# Designing a minibinder for a tail assembly chaperone

The target is a tail assembly chaperone.

Target sequence: MDVKQAAINFEAKKYAFRQAKDGMVLSFLLHPDDLTPEIATAPIGTRFMVAAVEMNDQEEPVVPKARTDGERAMARSIMICREDSYQEWVRLNATQWNLDPDMLPAEEFAAHVIKLVCHISSRSELRNNAAARERLAGHLRTFEDDIA

Starting binder: DRRVNLFLFRVDVPKEDLPPIFRDTDPEDAPYVTFSGGIVTIEIPKGAKIYTSEDLAEEDLEFLNDLVLARLLNN

Predicted complex (target, then binder):
Amino acid sequence: MDVKQAAINFEAKKYAFRQAKDGMVLSFLLHPDDLTPEIATAPIGTRFMVAAVEMNDQEEPVVPKARTDGERAMARSIMICREDSYQEWVRLNATQWNLDPDMLPAEEFAAHVIKLVCHISSRSELRNNAAARERLAGHLRTFEDDIA
Amino acid sequence: DRRVNLFLFRVDVPKEDLPPIFRDTDPEDAPYVTFSGGIVTIEIPKGAKIYTSEDLAEEDLEFLNDLVLARLLNN
């Protein structure tokens, strides 16, 4: 499967918002011409991870404003897991965390280590958890010092 | 007239096919989406969320823009 075919994307216009007792319901209008067979046949209530990117008047994606410290930390934690040097370093140091260095593919193993040392279950928690960000900073400083 | 580009990734998509922000997302936190009559309804239980431009890092937006470009080139 082509990695770029893994998602469904379409343009939509905000239609309604409803606060419910057990959560929220958002509704969007999509252009009828954007209904594809994949969309039309999707089971009711199928689970999707969802990103909504605002479009400007020229129908271009809105560039995010300057990131907060939390957003920068989250982005750093994701990007560092793709770097070969970090991936190698966490495998070499896996015994420090009582982990089998081959338990996961390289990028996934790196992400697992970050979640473990930061005491979080998802790197998205870095946006609003300052203690986790401090743990991340210390962890990455050790990494950078070790490979200097 | 606020328009958005909605990106939906099934929870069973391999992690390498996901933007970075979704690679560690717990499938149990994913919203429920229903398509009916030209309306997309997203039901977001407590503890779940959708991600907007303000939530996405530059690398996530690059991934999503690359996905759109790749689809244009394949058409």

Every structure here is computed, and every verdict on binding comes from those predicted interfaces, with nothing measured.

## The loops and the first strand

How do the binder mutations D24->H, I50->L and A57->E alter recognition of the target? Predicted recognition is essentially unchanged, so the starting design remains the running best. H24 gives up salt bridges to target K115 and R123, L50 keeps target V50 but loses L26, and E57 leaves target A75. These contacts appear dispensable.

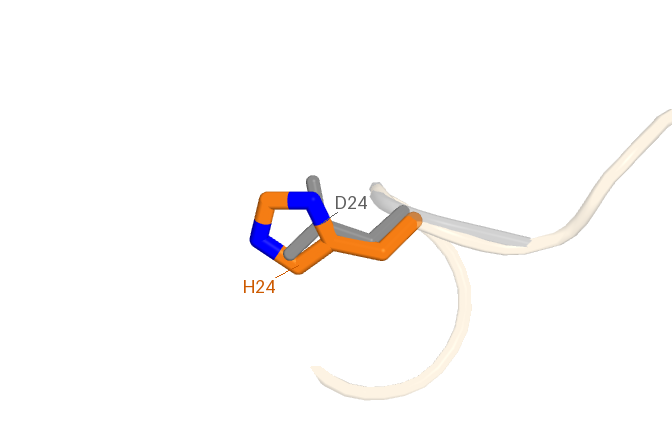
D24->H, with no target residue near enough to draw; in all close-ups the old side chain is gray, the new one orange and target residues blue. Here and below, any dashes link polar atoms that lie close in one sampled model; a bond that most other predictions lack is treated as absent in the text.

Is binding diminished in the variant with V4->L, D17->L and G38->R? No, it is predicted to be enhanced, and this becomes the running best. Glycine 38 offered only backbone pairing with target L30. Arginine keeps that, adds a hydrogen bond to the same backbone and lies against target L29 and P32. L4 retains target F28 and E54 while shedding side-chain contact with A12 and V53, and L17 trades target V3 for D2. The arginine is a plausible contributor, though this step cannot separate the three.

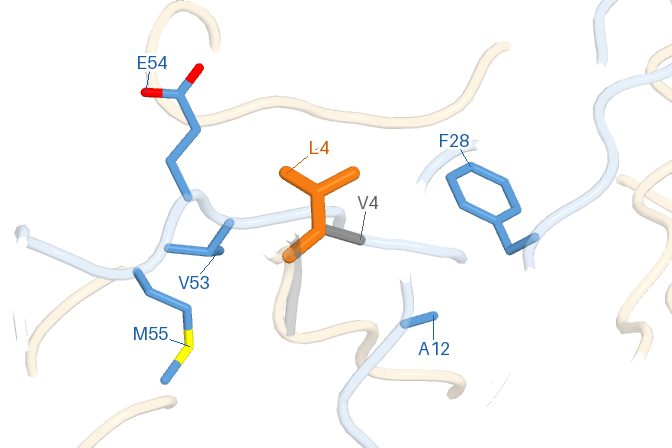
V4->L beside target A12, F28, V53 and E54.

Would you keep or drop the variant with L8->F, D66->E, L69->K and R71->S? Drop it; predicted binding suffers. F8 still meets target F10, F48 and V50 and also rests on I8, while helix positions 66 and 69 stay clear of the target. S71 loses arginine's hydrogen bonds to target K4, A7 and N9. Either that loss or an awkward fit for the larger ring could be responsible.

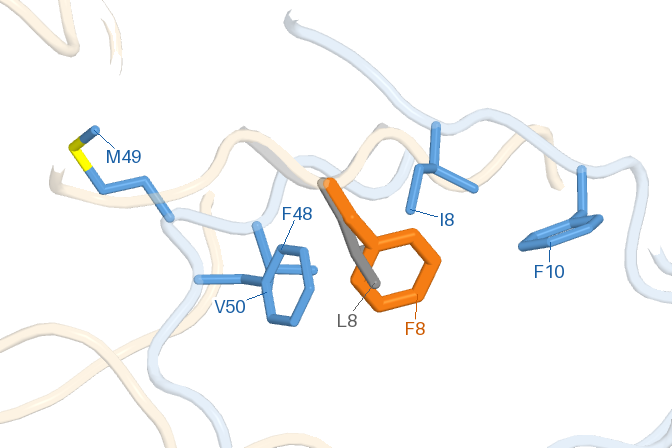
L8->F among target I8, F10, F48 and V50.

Do R3->Y, E16->K and I42->D help, hurt or make no difference? They hurt the prediction badly, and we drop them. No reliable complex emerges, so we can reason only from the old contacts. R3 formed a salt bridge with target E11, E16 had no lasting partner, and I42, in the third strand, lay against target F28. Placing a carboxylate against that greasy ring is likely to be costly.

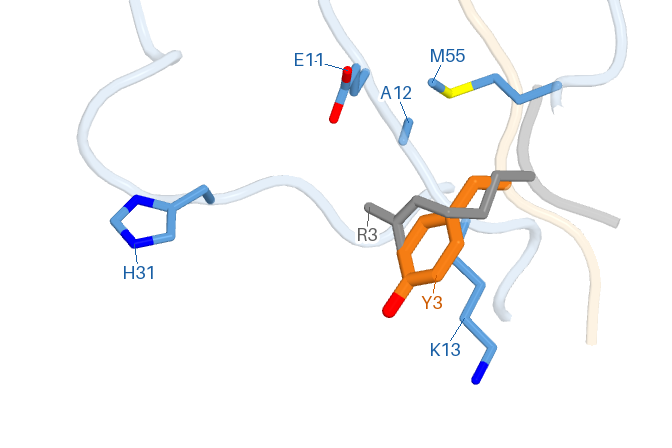
R3->Y with target E11, K13, H31 and M55.

Do L4->W, T25->Y and T34->F favour or disfavour binding? In the model they do neither, and the running best stands. W4 adds target A52 and V53, Y25 stays on target M49, and F34 keeps target I44 but swaps a hydrogen bond to G45 for simple contact. These sites seem to have room for rings without rewarding them.

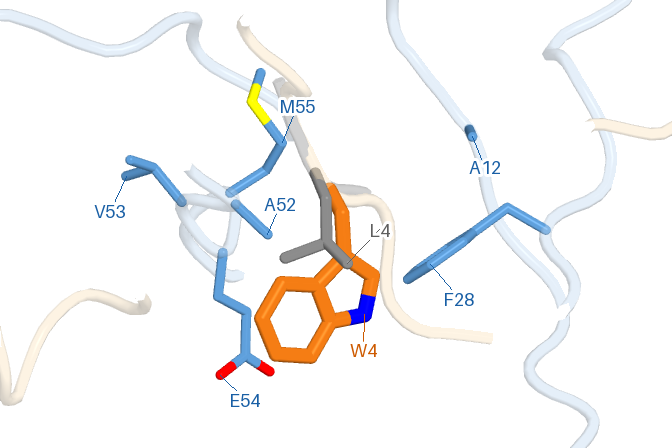
L4->W beside target F28, A52, V53 and E54.

What do N5->I, L6->V and A30->I do to binding? They enhance it in the prediction, and all three are carried forward. In the first strand, I5 adds target E11 to the existing M55 contact, while V6 keeps target F10 and F28 but lets go of A52. Both preserve their backbone pairing, and such beta-branched residues generally suit strands. In the loop, I30 spreads over target R47, F48 and M49, where alanine made only a backbone hydrogen bond to R47. Strand preference and added burial may both contribute.

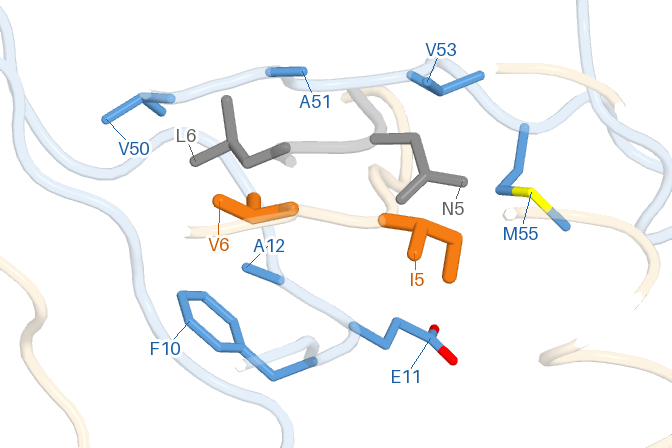
L6->V and N5->I with target F10, E11, V53 and M55.

## The paired strands and their neighbours

How do L8->E, V33->F and E54->Q alter recognition? Predicted recognition worsens sharply, with no dependable bound arrangement, so the variant is discarded. L8 sat among target I8, F10, F48 and V50, a poor environment for a charge. V33 also touched target F48, and a ring there might crowd it. Binder E54 had no regular partner, which makes the other two mutations likelier causes.

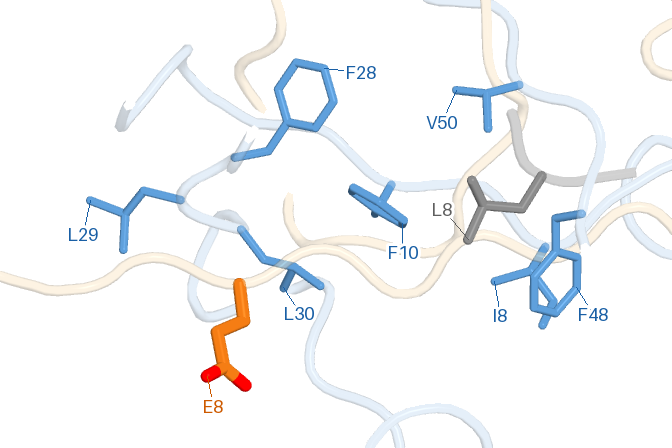
L8->E, overlaid on the earlier pose, among target I8, F10, F48 and V50.

Is binding diminished by D1->G, F9->L and V13->L? No, it is predicted to hold about level, leaving the running best in place. L9 reproduces phenylalanine's contacts with target A7 and M49, backbone pairing included, so a ring seems optional here. L13 reaches target V3 where valine grazed Q5 and A6, and position 1 stays free.

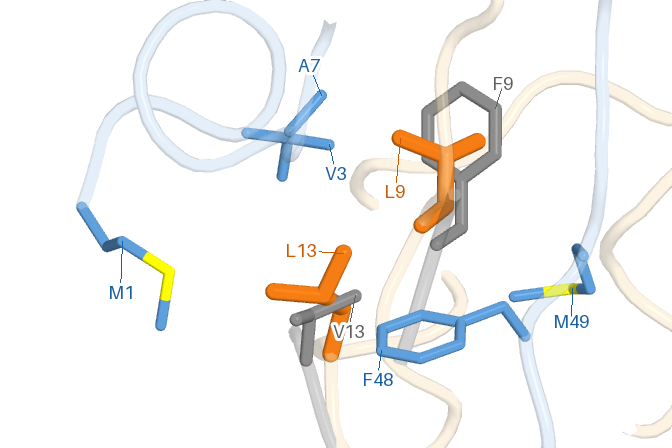
F9->L and V13->L near target V3, A7 and M49.

Would you keep the variant with R2->K, E43->D, I44->V and L61->M? Drop it; modelled binding suffers. K2 preserves the salt bridge to target E54, V44 still pairs with target M24, and D43 remains marginal. M61 even gains target V53 and P64. The contacts do not explain this decline.

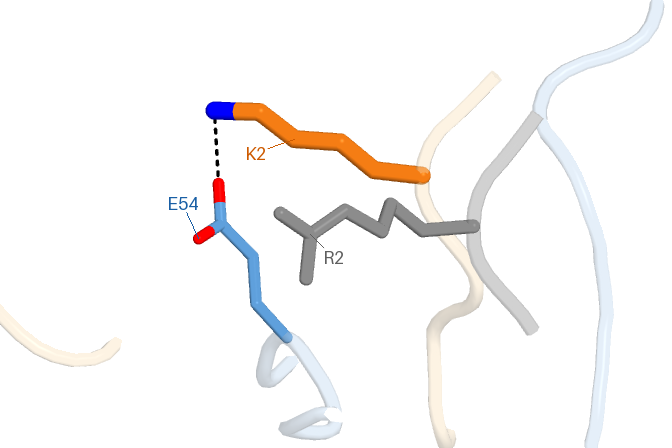
R2->K beside target E54.

Are L4->V, I5->Y, D24->N and P31->V helpful, harmful or neutral? They are predicted to hurt, and none is kept. V4 regains its original contacts. Y5 leaves target M55 to lie along N9, F10 and E11, with a hydrogen bond to N9. N24 is unengaged, and V31 mimics proline at target F48 and V50. Nearby, however, binder P27 and I30 lose their hydrogen bonds to target R47, so a disturbed loop is one possible cause.

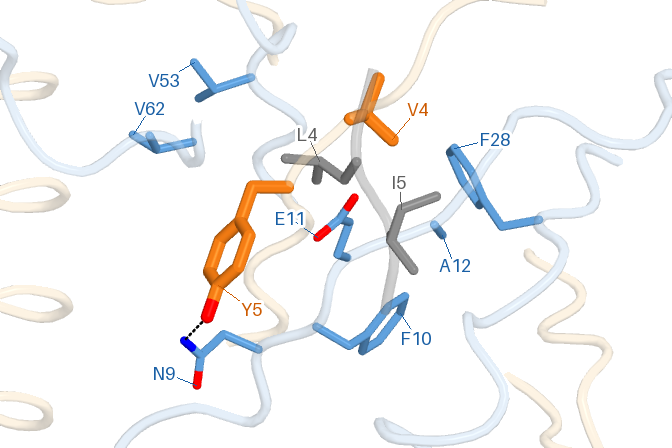
L4->V and I5->Y with target N9, F10, E11, A12 and F28.

Do R3->I, F9->Y, L61->A and F63->Y favour binding or work against it? Neither, by prediction, so the running best stays. I3 loses salt bridges to target E11 and E59, yet leans on E11 and M55 and keeps its backbone pairing. Y9 adds target A6, while A61 and Y63 in the helix make little or no contact. The charge at position 3 looks optional, which points further toward aspartate 42 in the earlier step with R3->Y.

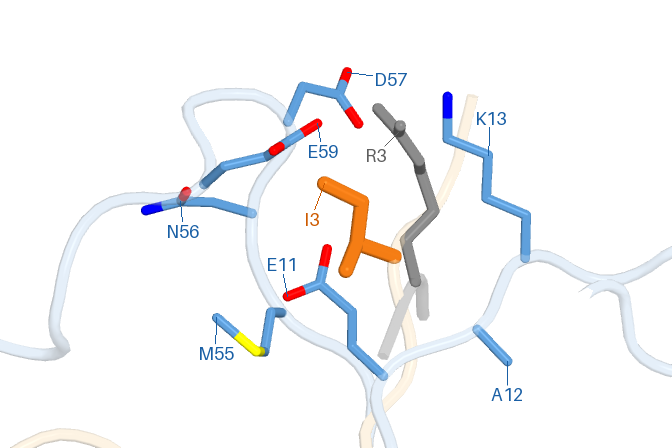
R3->I near target E11, M55 and E59.

What do R2->P, Y32->R, V40->A and A57->P do to binding? They enhance predicted binding and give us a new running best. P2 touches target E54 without the former salt bridge, and P57 stays off the target. R32 exchanges a hydrogen bond to target R47 for one to the G45 backbone, despite the like charge of R47. A40 keeps its backbone pairing with target F28 but withdraws from F10 and L30. Meanwhile binder F35 gains target L30, and R38 gains target L35. Perhaps the smaller residue lets its neighbours settle, though no variant tests it alone.

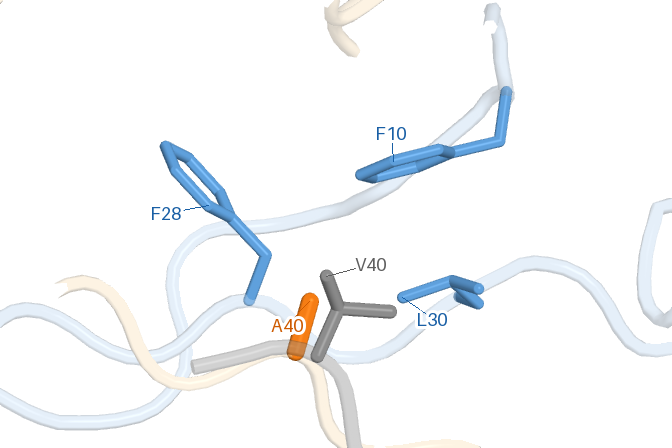
V40->A beside target F10, F28 and L30.

## The hydrophobic core and its rim

How do V6->Q, L17->Y, T34->Q and A70->W change recognition? It worsens greatly in the model, and we set them aside. Q6 keeps valine's contacts but puts a polar amide against target F10 and F28, probably at a cost in lost hydration. Q34 loses the hydrogen bond to target G45, although F34 did so without evident harm. Y17 gains target V3 and a hydrogen bond to M1, and W70 settles on target K4. Added contacts at the rim do not rescue the design.

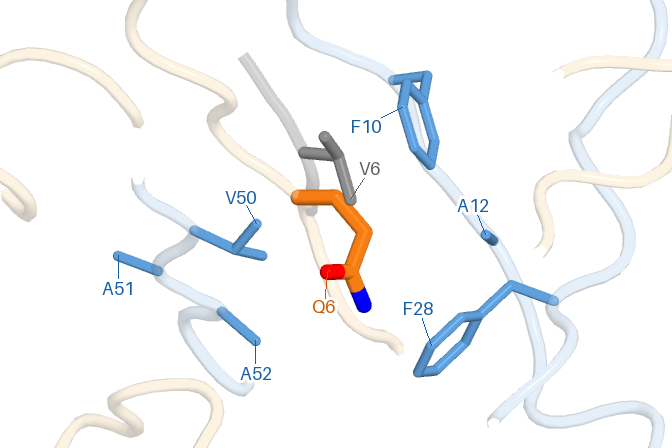
V6->Q among target F10, F28, V50 and A52.

Is binding diminished with I30->L, I42->L and V68->I? No, it is expected to stay much the same, and the running best is retained. L30 still covers target R47, F48 and M49, and L42 still meets target F28 and V50. I68 shifts from target P61 to V53 and M55. Hydrophobic character seems to matter more here than exact branching.

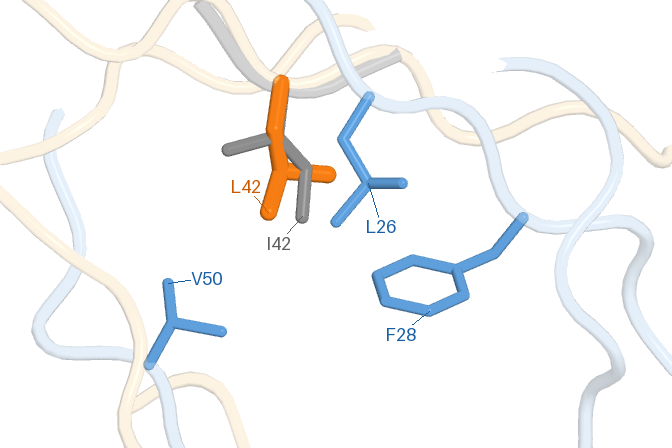
I42->L beside target L26, F28 and V50.

Would you keep or drop I5->F, F9->W and V13->D? Predicted binding hardly shifts either way, so we stay with the running best. F5 matches isoleucine at target E11 and M55. W9 gains target V3, A6 and A51 but no longer rests its side chain on M49, and D13 leaves target A6. Gains and losses may cancel, or these sites may simply be permissive.

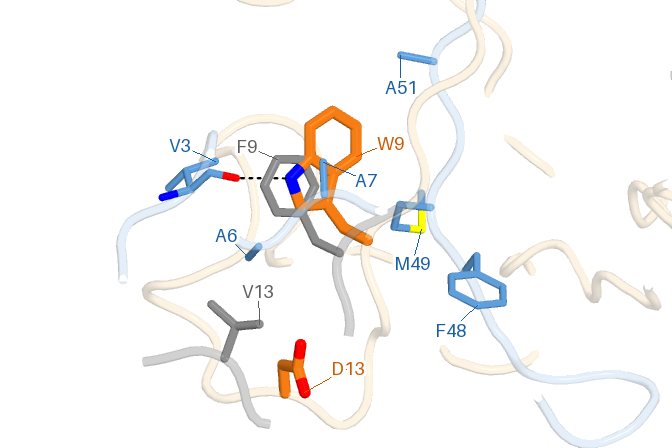
F9->W and V13->D near target V3, A6, A7 and M49.

Do R38->T, A40->E and N74->H help, hurt or leave things level? They hurt predicted binding severely and are dropped. T38 loses arginine's hydrogen bonds to target L30 and its reach to P32 and L35. E40 brings a charge against target F10, and binder F35 loses both F10 and L30. H74, like asparagine, only brushes target K4. The changes at 38 and 40 are both credible causes.

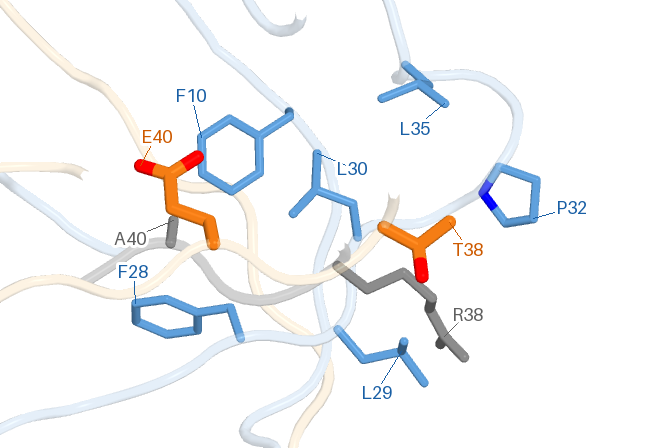
A40->E and R38->T with target F10, F28, L30, P32 and L35.

Do D1->Y, F22->L, I42->S and E54->M favour or disfavour binding? They strongly disfavour it in the prediction, which yields no trustworthy complex, and we discard them. Binder positions 1 and 54 were peripheral. F22 covered target M49, V50 and A51, so shrinking it may matter. I42 lay on target F28 and V50. Serine and aspartate there both accompany collapse while leucine is tolerated, suggesting a need for a nonpolar side chain.

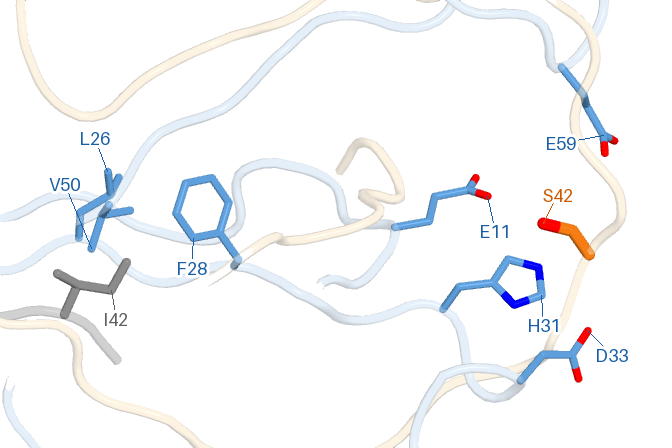
I42->S, overlaid on the earlier pose, near target L26, F28 and V50.

What do F9->V, R10->N and E58->R do to binding? They impair it in the model and are not kept. V9 holds target M49 but trades A7 for V3, whereas the larger residues tolerated here all reached A7. N10 still touches target F48 but loses the salt bridge to E38, and position 58 remains unengaged. Either lost interaction could account for the decline.

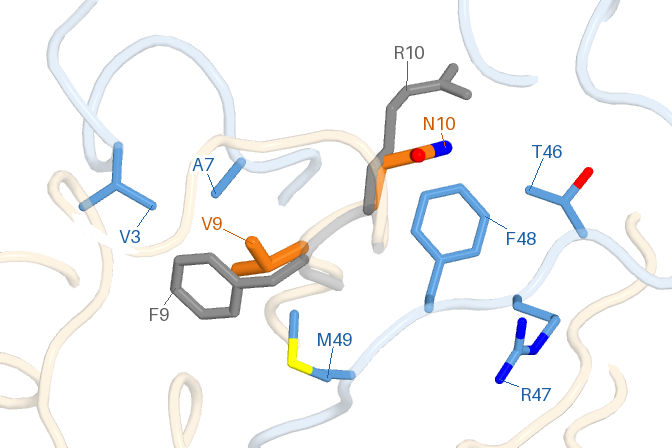
F9->V and R10->N with target V3, A7, F48 and M49.

How do I5->F, F7->L and F35->I alter recognition? Predicted recognition is far poorer, so the running best stands. F5 keeps its contacts and was tolerated before, directing suspicion to the other two. L7 retains target N9 but loses V53. I35 touches only target I39, where phenylalanine also spanned F10, L30 and A42. The smaller side chains probably leave hydrophobic surface uncovered.

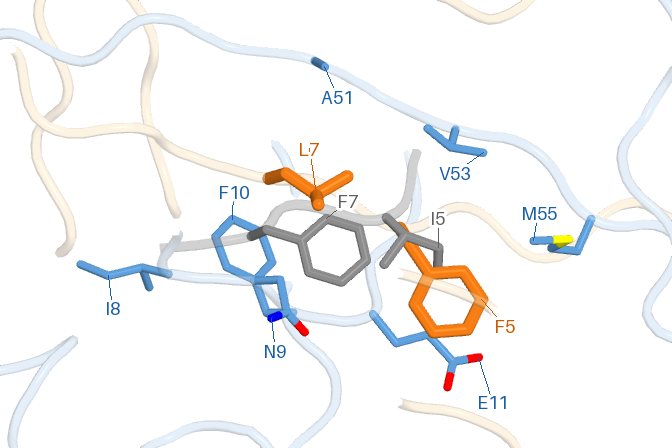
I5->F and F7->L with target N9, E11, V53 and M55.

## What the target wants

The overall best design comes from the twelfth step and is predicted to bind far better than the start. It carries R2->P, V4->L, N5->I, L6->V, D17->L, A30->I, Y32->R, G38->R, V40->A and A57->P.

Final binder: DPRLIVFLFRVDVPKELLPPIFRDTDPEDIPRVTFSGRIATIEIPKGAKIYTSEDLPEEDLEFLNDLVLARLLNN

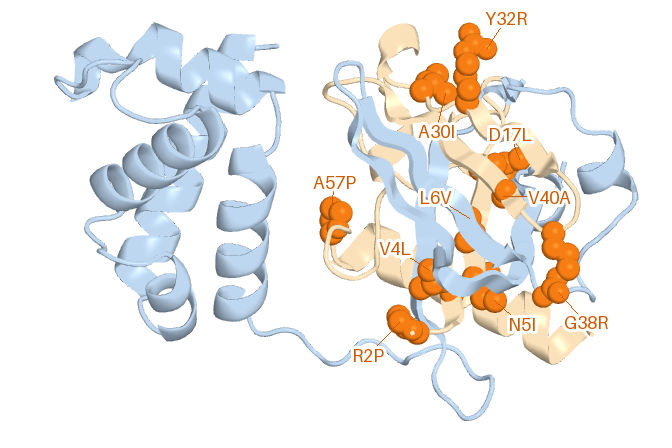
The final complex, with the target pale blue, the binder pale orange and side chains that differ from the start as orange spheres.

The predictions favour a binder that pairs its backbone with the target's strands. Binder residues 3 to 9 run between the target stretches I8 to A12 and M49 to M55, and residues 38 to 44 follow target M24 to L30. Since mutations always came in groups, the side-chain preferences are inferences.

At the core, around target F10, F28, L30, F48 and V50, the models favour nonpolar residues of the right size: binder valine at 6, leucine at 8, alanine at 40 and isoleucine or leucine at 42. Phenylalanine appears worth keeping at binder positions 7, 22 and 35. Around that core, the favoured binder has leucine or tryptophan at 4, isoleucine or phenylalanine at 5, leucine or an aromatic residue at 9, and isoleucine or leucine at 30. Its arginines at 10, 38 and 71 reach target E38, the L30 backbone and N9, respectively.

Above all, the predictions argue against polar or charged side chains at binder positions 6, 8, 40 and 42, and against shrinking the rings at 7 and 35. Extra bulk at the rim brings little predicted benefit, and the salt bridges from binder positions 2, 3 and 24 appear expendable.